Designing a nanobody against cytidine deaminase

The binder covers a surface near the start of the target chain, where a helix displays aromatic and acidic side chains beside a patch of strand and loop. The target is cytidine deaminase from a Bacillota bacterium.

Target sequence: MTEPSLRELRFFAEEVIQNSYSPYSGFRVGALLLSRDGSRTFSGVNVENASYGLTVCAERNALFTAVGAGVRVFSYLYILADGDQLPLPCGACLQVLNEFCSPDMPVTCESWTGKRETFRFRDLLPLGFTFPKNE

Starting nanobody: QVQLVESGGGLVQAGGSLRLSCAASGYTSGIRMMGWFRQAPGKEREGVAAMNIRTGRTLYADSVKGRFTISRDKGKNTVYLQMDSLKPEDTATYYCAAGDLIWGLNSETQWGQGTQVTVSS

Computed backbone of the complex, before any changes:
């Protein structure tokens, strides 16, 4: 991913993150999920719940929007969050993404202050749960 | 299906100004971003300025911040690039681009034919 491309992704994620529903933590997360050819972009924000186990992360909301639009194959995931720490996806979000995202899919995580790192999906979830048909 | 029509290029002395325009027509419902790229001989095409035409937010390359301004006509898929304080290093073919994302991974970016900008010393 080139630096100008990362600037464009950050640009859109900053627009998206404003819609975060995070009244309990105050911690906003925005995610952009790109279709296989990059022609479509699907966004999501974290939506918190007073029962924290019911909170839905930004990356899952982006995925649900994409699947609801008939898109199931992705080329890139970008995540922006408040604060200074890299916003790594949690295991639950990674497991949900694992149904659709290839092991090779790049995932860029960026903090609000500009710390940024790109992983392969397999680096974040090397041994996710699958049924035998995926083998 | 989208047609991009560019105008405004030419020859100008260093320190001078030019205004480029680009109008999108045809099937435009998928356009969120419009902007400008440039390519000098022997160099890679690089992004110059872009705008989310639905919100008006703008994005600039560091090399042109403060000198170039992207703007739009309200209610139209038309953008302009005002280029001030031009330098010889700004000499390039300038391309209009339109699509959902235009600086990165989007293989469906639509391109204009390009217009030459030449800045003499």
């Amino acid at each position: 991913m080139t630096e100008p491309s990362l600037r464009e992704l950050r640009f859109f994620a900053e627009e998206v993150i404003q819609n975060s529903y995070s009244p309990y933590s105050g911690f906003r997360v925005g995610a952009l999920l790109l279709s296989r050819d990059g022609s479509r972009t699907f966004s999501g924000v974290n939506v918190e719940n007073a029962s924290y186990g019911l909170t839905v992360c930004a990356e899952r909301n982006a995925l649900f929007t994409a699947v609801g639009a008939g898109v199931r194959v992705f080329s890139y995931l970008y995540i922006l969050a408040d604060g200074d720490q890299l916003p790594l996806p949690c295991g639950a979000c990674l497991q949900v993404l694992n149904e659709f995202c290839s092991p090779d899919m790049p995932v860029t995580c960026e903090s609000w202050t500009g710390k940024r790192e790109t992983f392969r999906f397999r680096d974040l979830l090397p041994l996710g749960f699958t049924f035998p048909k995926n083998e | 299906q989208v047609q991009l029509v560019e105008s405004g290029g030419g020859l100008v002395q260093a320190g001078g100004s030019l205004r480029l325009s680009c109008a999108a027509s045809g099937y435009t419902s998928g356009i969120r971003m419009m902007g400008w790229f440039r390519q000098a001989p022997g160099k890679e095409r690089e992004g110059v300025a872009a705008m989310n035409i639905r919100t008006g937010r703008t994005l600039y390359a560091d090399s042109v911040k403060g000198r170039f301004t992207i703007s739009r006509d309200k209610g139209k898929n038309t953008v302009y690039l005002q280029m001030d304080s031009l330098k010889p290093e700004d000499t390039a073919t300038y391309y209009c681009a339109a699509g959902d994302l235009i600086w990165g991974l989007n293989s469906e970016t639509q391109w204009g034919q390009g217009t030459q900008v030449t800045v003499s010393s």

Nobody has measured binding here; every structure and outcome is a computed prediction. Residues are numbered sequentially along each chain, without an antibody numbering scheme. Each candidate changes the binder and is compared with the incumbent, the best design up to that point.

1. What is the expected binding outcome of W103F? Probably unchanged binding, so the starting design stays. In the binder's CDR3, W103 rests against the target's P4 and E8, and its backbone hydrogen-bonds to S5 and E8. Phenylalanine keeps all of this, suggesting that the smaller ring is enough. Elsewhere, the binder's N106 gains contact with the target's S39, while its M33 loses the target's E8.

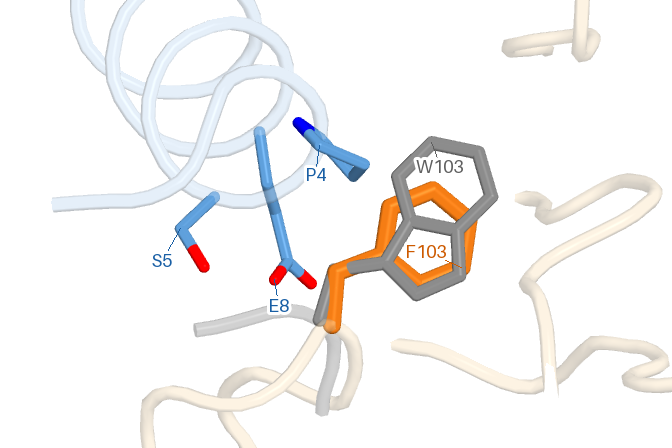
W103F beside the target's P4, S5 and E8, with the old side chain gray, the new one orange and target residues blue. Throughout, dashed lines are the polar contacts of just the one model drawn; the text goes by what most predictions agree on, which may be fewer bonds.

2. Assuming the N106L variant were built, would it beat the incumbent at binding? Probably not; it is predicted to fall short. N106 in CDR3 lies against the target's loop at G38, whereas leucine only grazes S39, and the binder's M33 again loses the target's E8. A polar amide may suit this loop better than a hydrocarbon does.

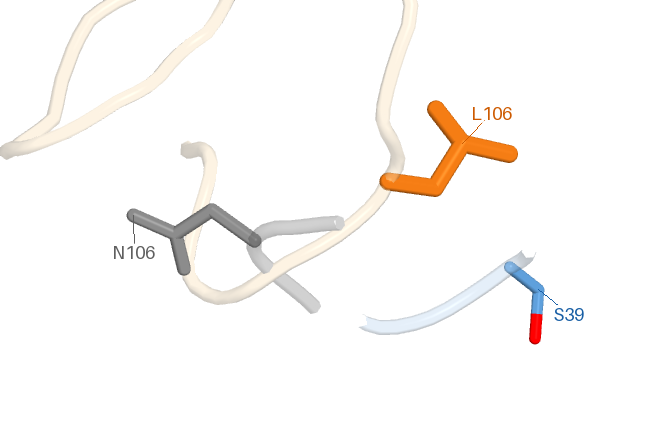
N106L near the target's S39, with the old binder laid onto the new pose.

3. Does L101A render the binder less effective? Yes, far less effective in the prediction. L101 in CDR3 reaches the target's E8 and F12 on the helix and L34 on a strand. With alanine, the model cannot place the binder reliably, perhaps because a methyl group is too small to fill the space between them.

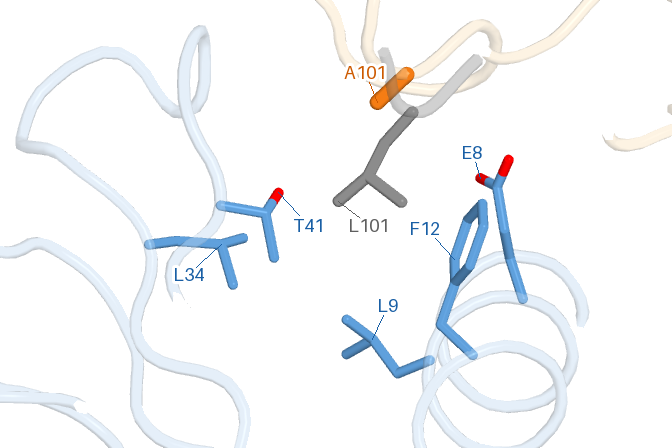
L101A laid onto the incumbent's pose, with the target's E8, L9, F12, L34 and T41.

4. Is R57F predicted to be a help, a hindrance, or neither? A large hindrance. R57 in CDR2 forms salt bridges with the target's E14 and E15, lies against F11 and E15, and hydrogen-bonds to the F11 backbone. Phenylalanine offers neither charge nor a side-chain hydrogen-bond donor, which likely explains why no dependable complex emerges.

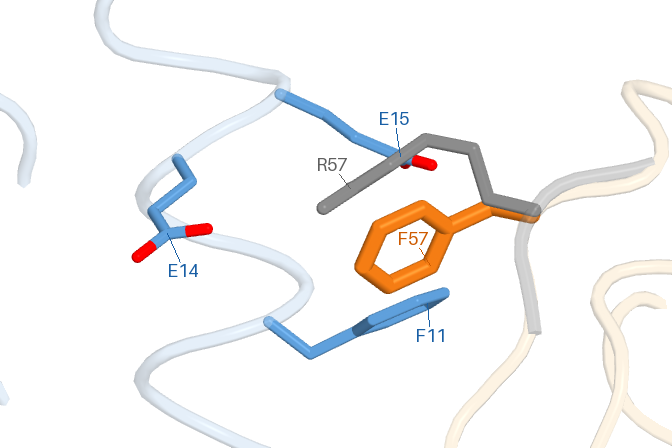
R57F laid onto the incumbent's pose, with the target's F11, E14 and E15.

5. Does the M33L variant outperform the incumbent at binding? No, it is expected to underperform. M33 in CDR1 nestles against the target's E8, F11 and F12, and the leucine variant's position is uncertain. Both side chains are hydrophobic, so shape may be the issue: flexible, unbranched methionine can adapt to aromatic rings where leucine may fit poorly.

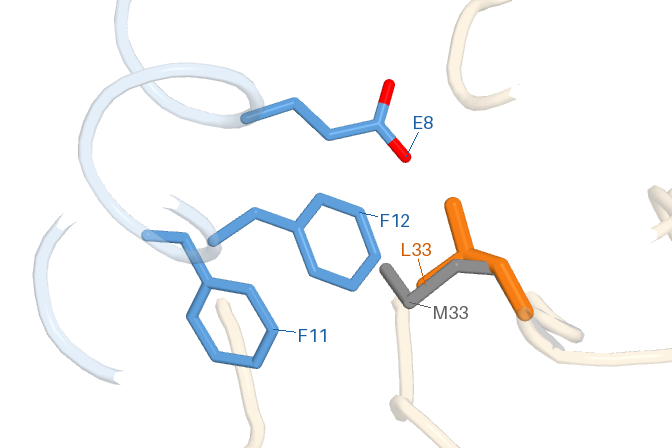
M33L laid onto the incumbent's pose, with the target's E8, F11 and F12.

6. Is predicted binding increased, decreased, or unchanged by R57S with N106I? Greatly decreased, with no trustworthy placement of the binder. Serine lacks the charge and reach that arginine brings to the target's E14 and E15, and isoleucine replaces the amide next to its G38. Both positions have already fared badly when changed alone, so either could contribute.

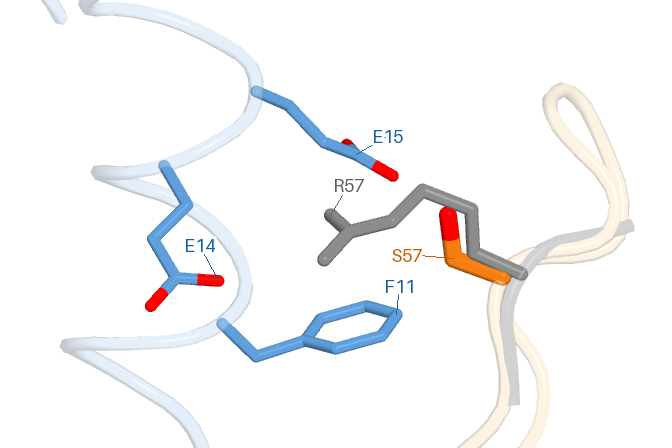
R57S laid onto the incumbent's pose, with the target's F11, E14 and E15.

7. What is the expected binding outcome of I102D? Probably diminished binding. I102 in CDR3 hydrogen-bonds to the target's E8 through its backbone, which aspartate could in principle do too, yet the model settles on no clear arrangement. One possible reason is repulsion between the new negative charge and that glutamate.

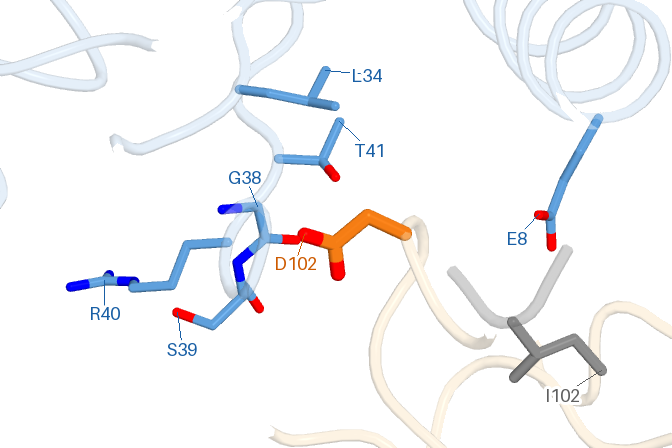
I102D laid onto the incumbent's pose, with the target's E8, L34 and G38 through T41.

8. If the T55Q variant were built, would it beat the incumbent? Probably not; the prediction has it falling short. T55 in CDR2 hydrogen-bonds to the target's E15, and with glutamine the binder's placement becomes doubtful. Glutamine can also donate a hydrogen bond, but its longer side chain may put the donor in the wrong spot.

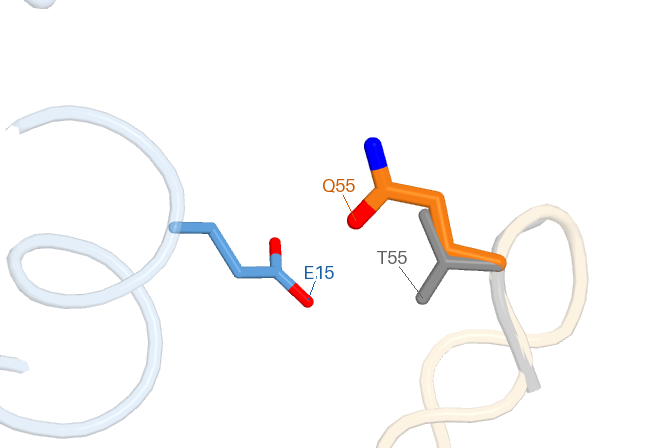
T55Q laid onto the incumbent's pose, with the target's E15.

9. Does R57Y render the binder less effective? Yes, the model makes it much less effective and finds no reliable fit. Tyrosine has a ring and a hydroxyl, but cannot reproduce arginine's salt bridges to the target's E14 and E15. Phenylalanine, serine and tyrosine all lack positive charge, which points to that charge as important in this CDR2 position.

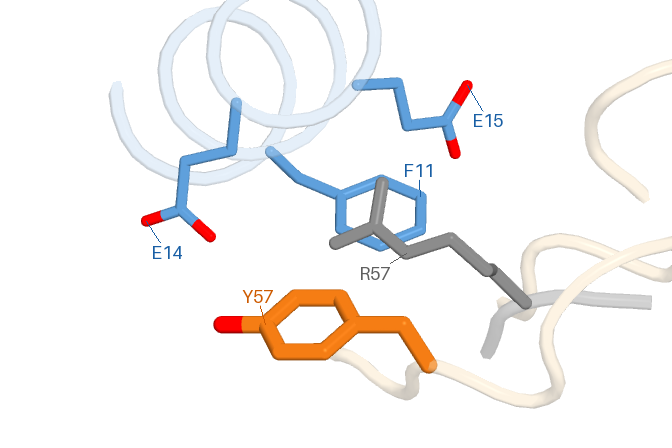
R57Y with the target's F11, E14 and E15.

10. Is L59I with L101I a help, a hindrance, or neither for predicted binding? Neither, really, and the incumbent stays. In CDR2, L59 touches the target's F11, and I59 adds R7 and E8. In CDR3, I101 keeps the target's F12 but exchanges E8 and L34 for V16. The binder sits differently, so the tie does not show that isoleucine simply stands in for leucine at either position.

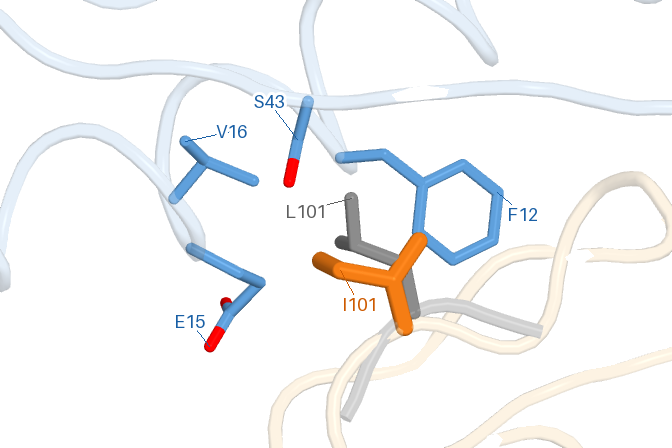
L101I with the target's F12, E15, V16 and S43, the old binder laid onto the new pose.

11. Does I102L with G104P outperform the incumbent? No, they are predicted to perform alike, so neither change is kept. In CDR3, G104 only skims the target's S5 and E8, while proline rests on P4 and T41. L102 lacks the old backbone bond to the target's E8 and just brushes F12. As the binder shifts, its W103 gains the target's F12, but its R32, M33 and N52 lose contact with F12, E8 and F11, respectively. Gains and losses may cancel.

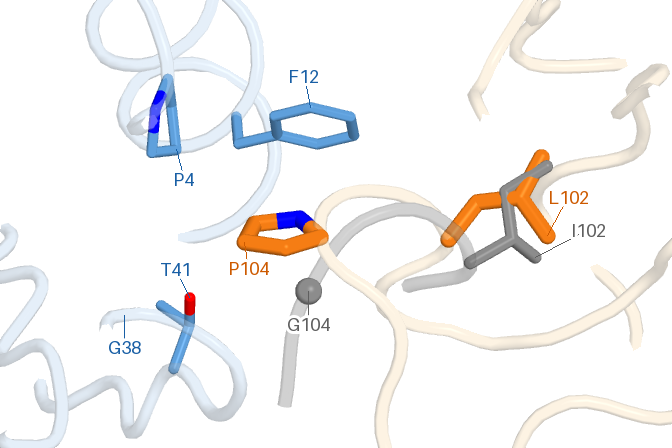
G104P and I102L with the target's P4, F12, G38 and T41, the old binder laid onto the new pose.

12. Is computed binding increased, decreased, or unchanged by R32L with D100L? Sharply decreased, and the complex is no longer well defined. R32 in CDR1 leans on the target's F12, while D100 in CDR3 hydrogen-bonds to T41, including its backbone. Leucine's side chain cannot make such bonds, a plausible cost, though the effect of losing arginine cannot be separated out.

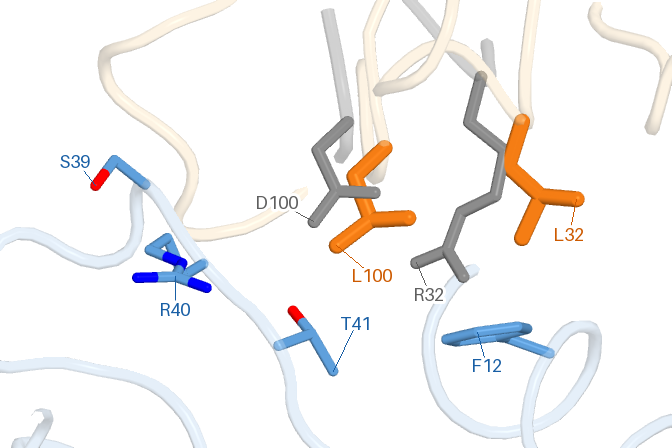
D100L and R32L with the target's F12, S39, R40 and T41.

13. What is the expected binding outcome of D100A with I102Y? Probably much diminished binding. Alanine removes the carboxylate that engages the target's T41, and tyrosine adds a bulky ring where the binder's backbone meets the target's E8. Lost bonds or crowding could be responsible, but without a credible modelled complex the contacts cannot tell us.

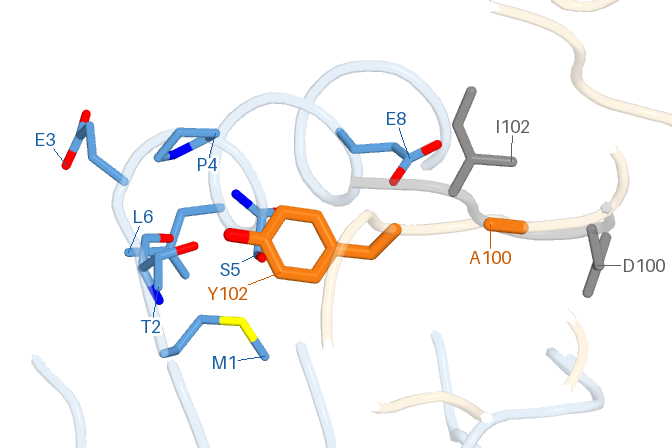
I102Y and D100A laid onto the incumbent's pose, with the target's M1 through L6 and E8.

14. Would a variant with D100S and L101N beat the incumbent? Probably not; it is predicted to fall far short, with no convincing docking position. Serine is shorter than aspartate and may not reach the target's T41. Asparagine puts a polar group where leucine meets the target's hydrophobic F12 and L34. Either change could unsettle this part of CDR3.

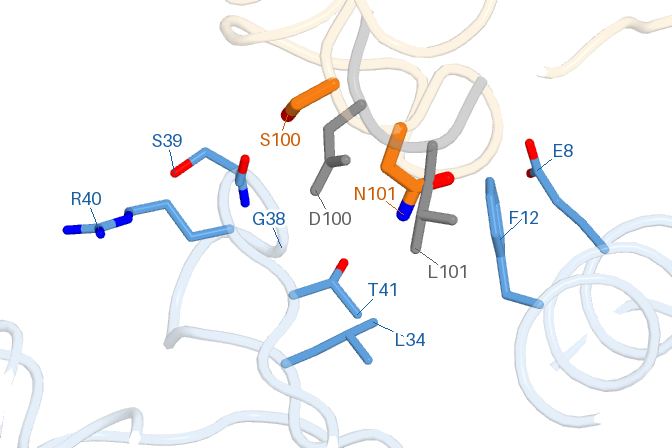
L101N and D100S laid onto the incumbent's pose, with the target's E8, F12, L34 and G38 through T41.

15. Does D100E with G104L render the binder less effective? No, far more effective by prediction, and this candidate becomes the incumbent. E100 keeps a carboxylate and a hydrogen bond to the target's T41. Where glycine made only glancing contact, L104 fits against the target's M1, S5, L9 and L34, and its backbone bonds to E8. The binder's L101 and N106 also gain the target's T41 and S39, respectively. Filling a largely hydrophobic patch is an appealing explanation, but neither change is tested alone, so the credit belongs to the pair.

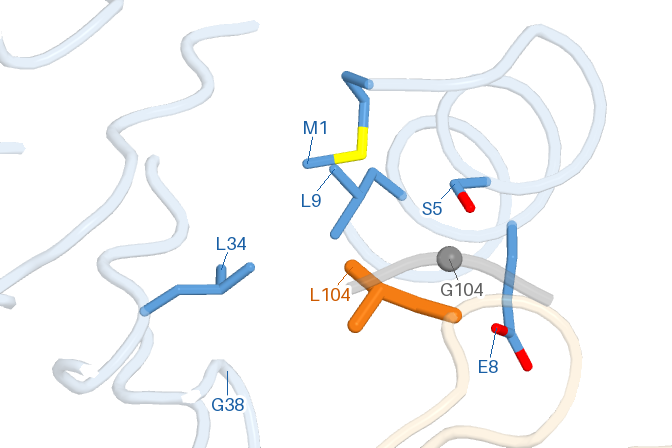
G104L with the target's M1, S5, E8, L9, L34 and G38.

16. Is E108K expected to help, hinder, or do neither? It helps, and joins D100E and G104L in the new incumbent. Both side chains at this CDR3 position touch the target's S39, and the binder's N106 loses a bond to the target's G38 backbone, so direct contacts do not explain the gain. Charge might: in the starting design, E108 lies near the target's acidic D37. Lysine should be more welcome there, although no salt bridge appears.

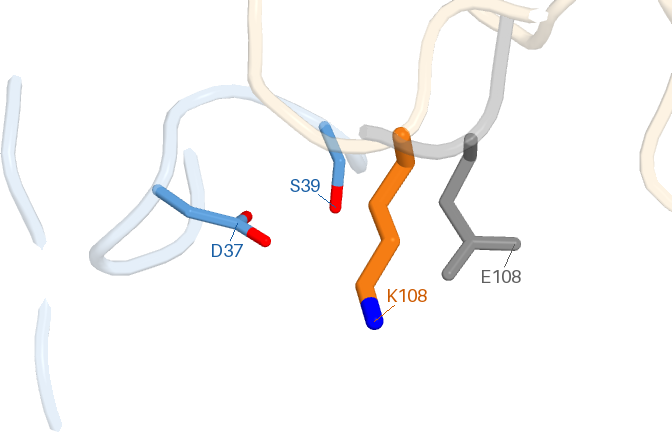
E108K with the target's D37 and S39.

17. Does E100T with L101E outperform the incumbent? No, it underperforms by a wide margin in the model. E100 lies against the target's R40 and hydrogen-bonds to T41, while threonine makes no lasting contact. L101 touches the target's E8, F12 and T41, but glutamate retains only F12. The binder shifts, gaining some helix contacts while its R32 loses the target's F12 and T41 and its M33 loses E8. Moving the acid along by one residue may both release T41 and repel E8.

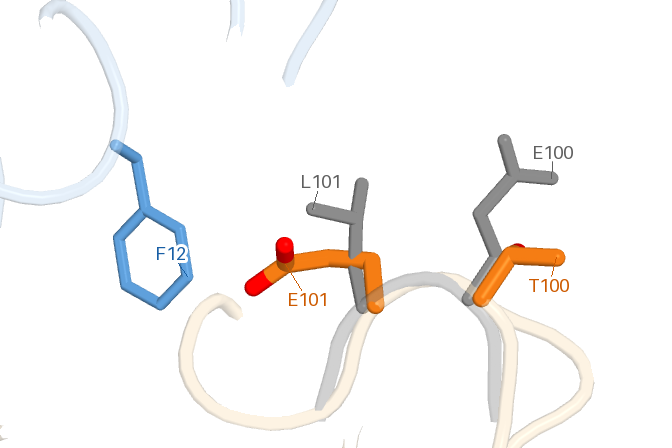
L101E and E100T with the target's F12, the old binder laid onto the new pose.

18. Is predicted binding increased, decreased, or unchanged by L101Y? Decreased. Tyrosine keeps leucine's contacts with the target's E8, F12 and T41 and adds a hydrogen bond to T41, while the binder's L59 gains the target's R7. However, the binder's R32 and E100 each lose a bond to T41, and E100 leaves the target's R40. The larger ring seems to make its new bond at its neighbors' expense.

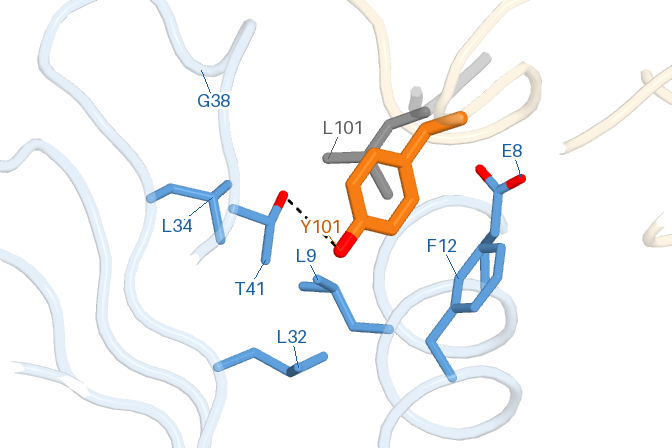
L101Y with target residues including E8, F12, L34 and T41.

The best design overall is candidate 16, carrying D100E, G104L and E108K. It is predicted to bind far better than the starting nanobody, and its interface is modelled with confidence.

Final nanobody: QVQLVESGGGLVQAGGSLRLSCAASGYTSGIRMMGWFRQAPGKEREGVAAMNIRTGRTLYADSVKGRFTISRDKGKNTVYLQMDSLKPEDTATYYCAAGELIWLLNSKTQWGQGTQVTVSS

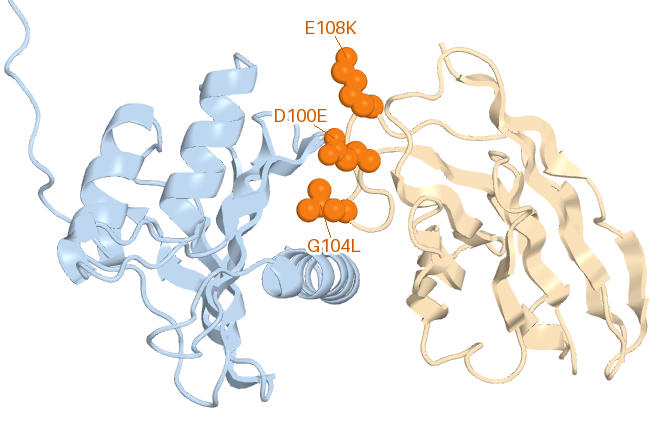
The final complex, with the target pale blue, the binder pale orange and the side chains that differ from the start as orange spheres.

What does this target want from a binder? Along its helix, the predictions favor arginine at binder position 57, facing the target's E14 and E15, and a short hydrogen-bond donor, threonine, at 55. They favor methionine at 33 against the target's F11 and F12. The backbone of binder residues 102 to 104 bonds to the target's E8, and either tryptophan or phenylalanine serves at 103.

Where the helix meets the strands, the predictions favor a medium-sized hydrophobic side chain, leucine, at binder position 101. They also favor the pairing of glutamate at 100, bonded to the target's T41, with leucine at 104, covering its M1, L9 and L34. Beside the target's loop from D37 to S39, they prefer asparagine at 106 and lysine at 108.

The predictions argue against removing the charge at binder position 57, putting alanine or tyrosine at 101, aspartate at 102 or glutamine at 55, and placing leucine at 33 or 106. Every candidate without an acid at 100 also fares far worse in the model, though each carries a second change that may share the blame.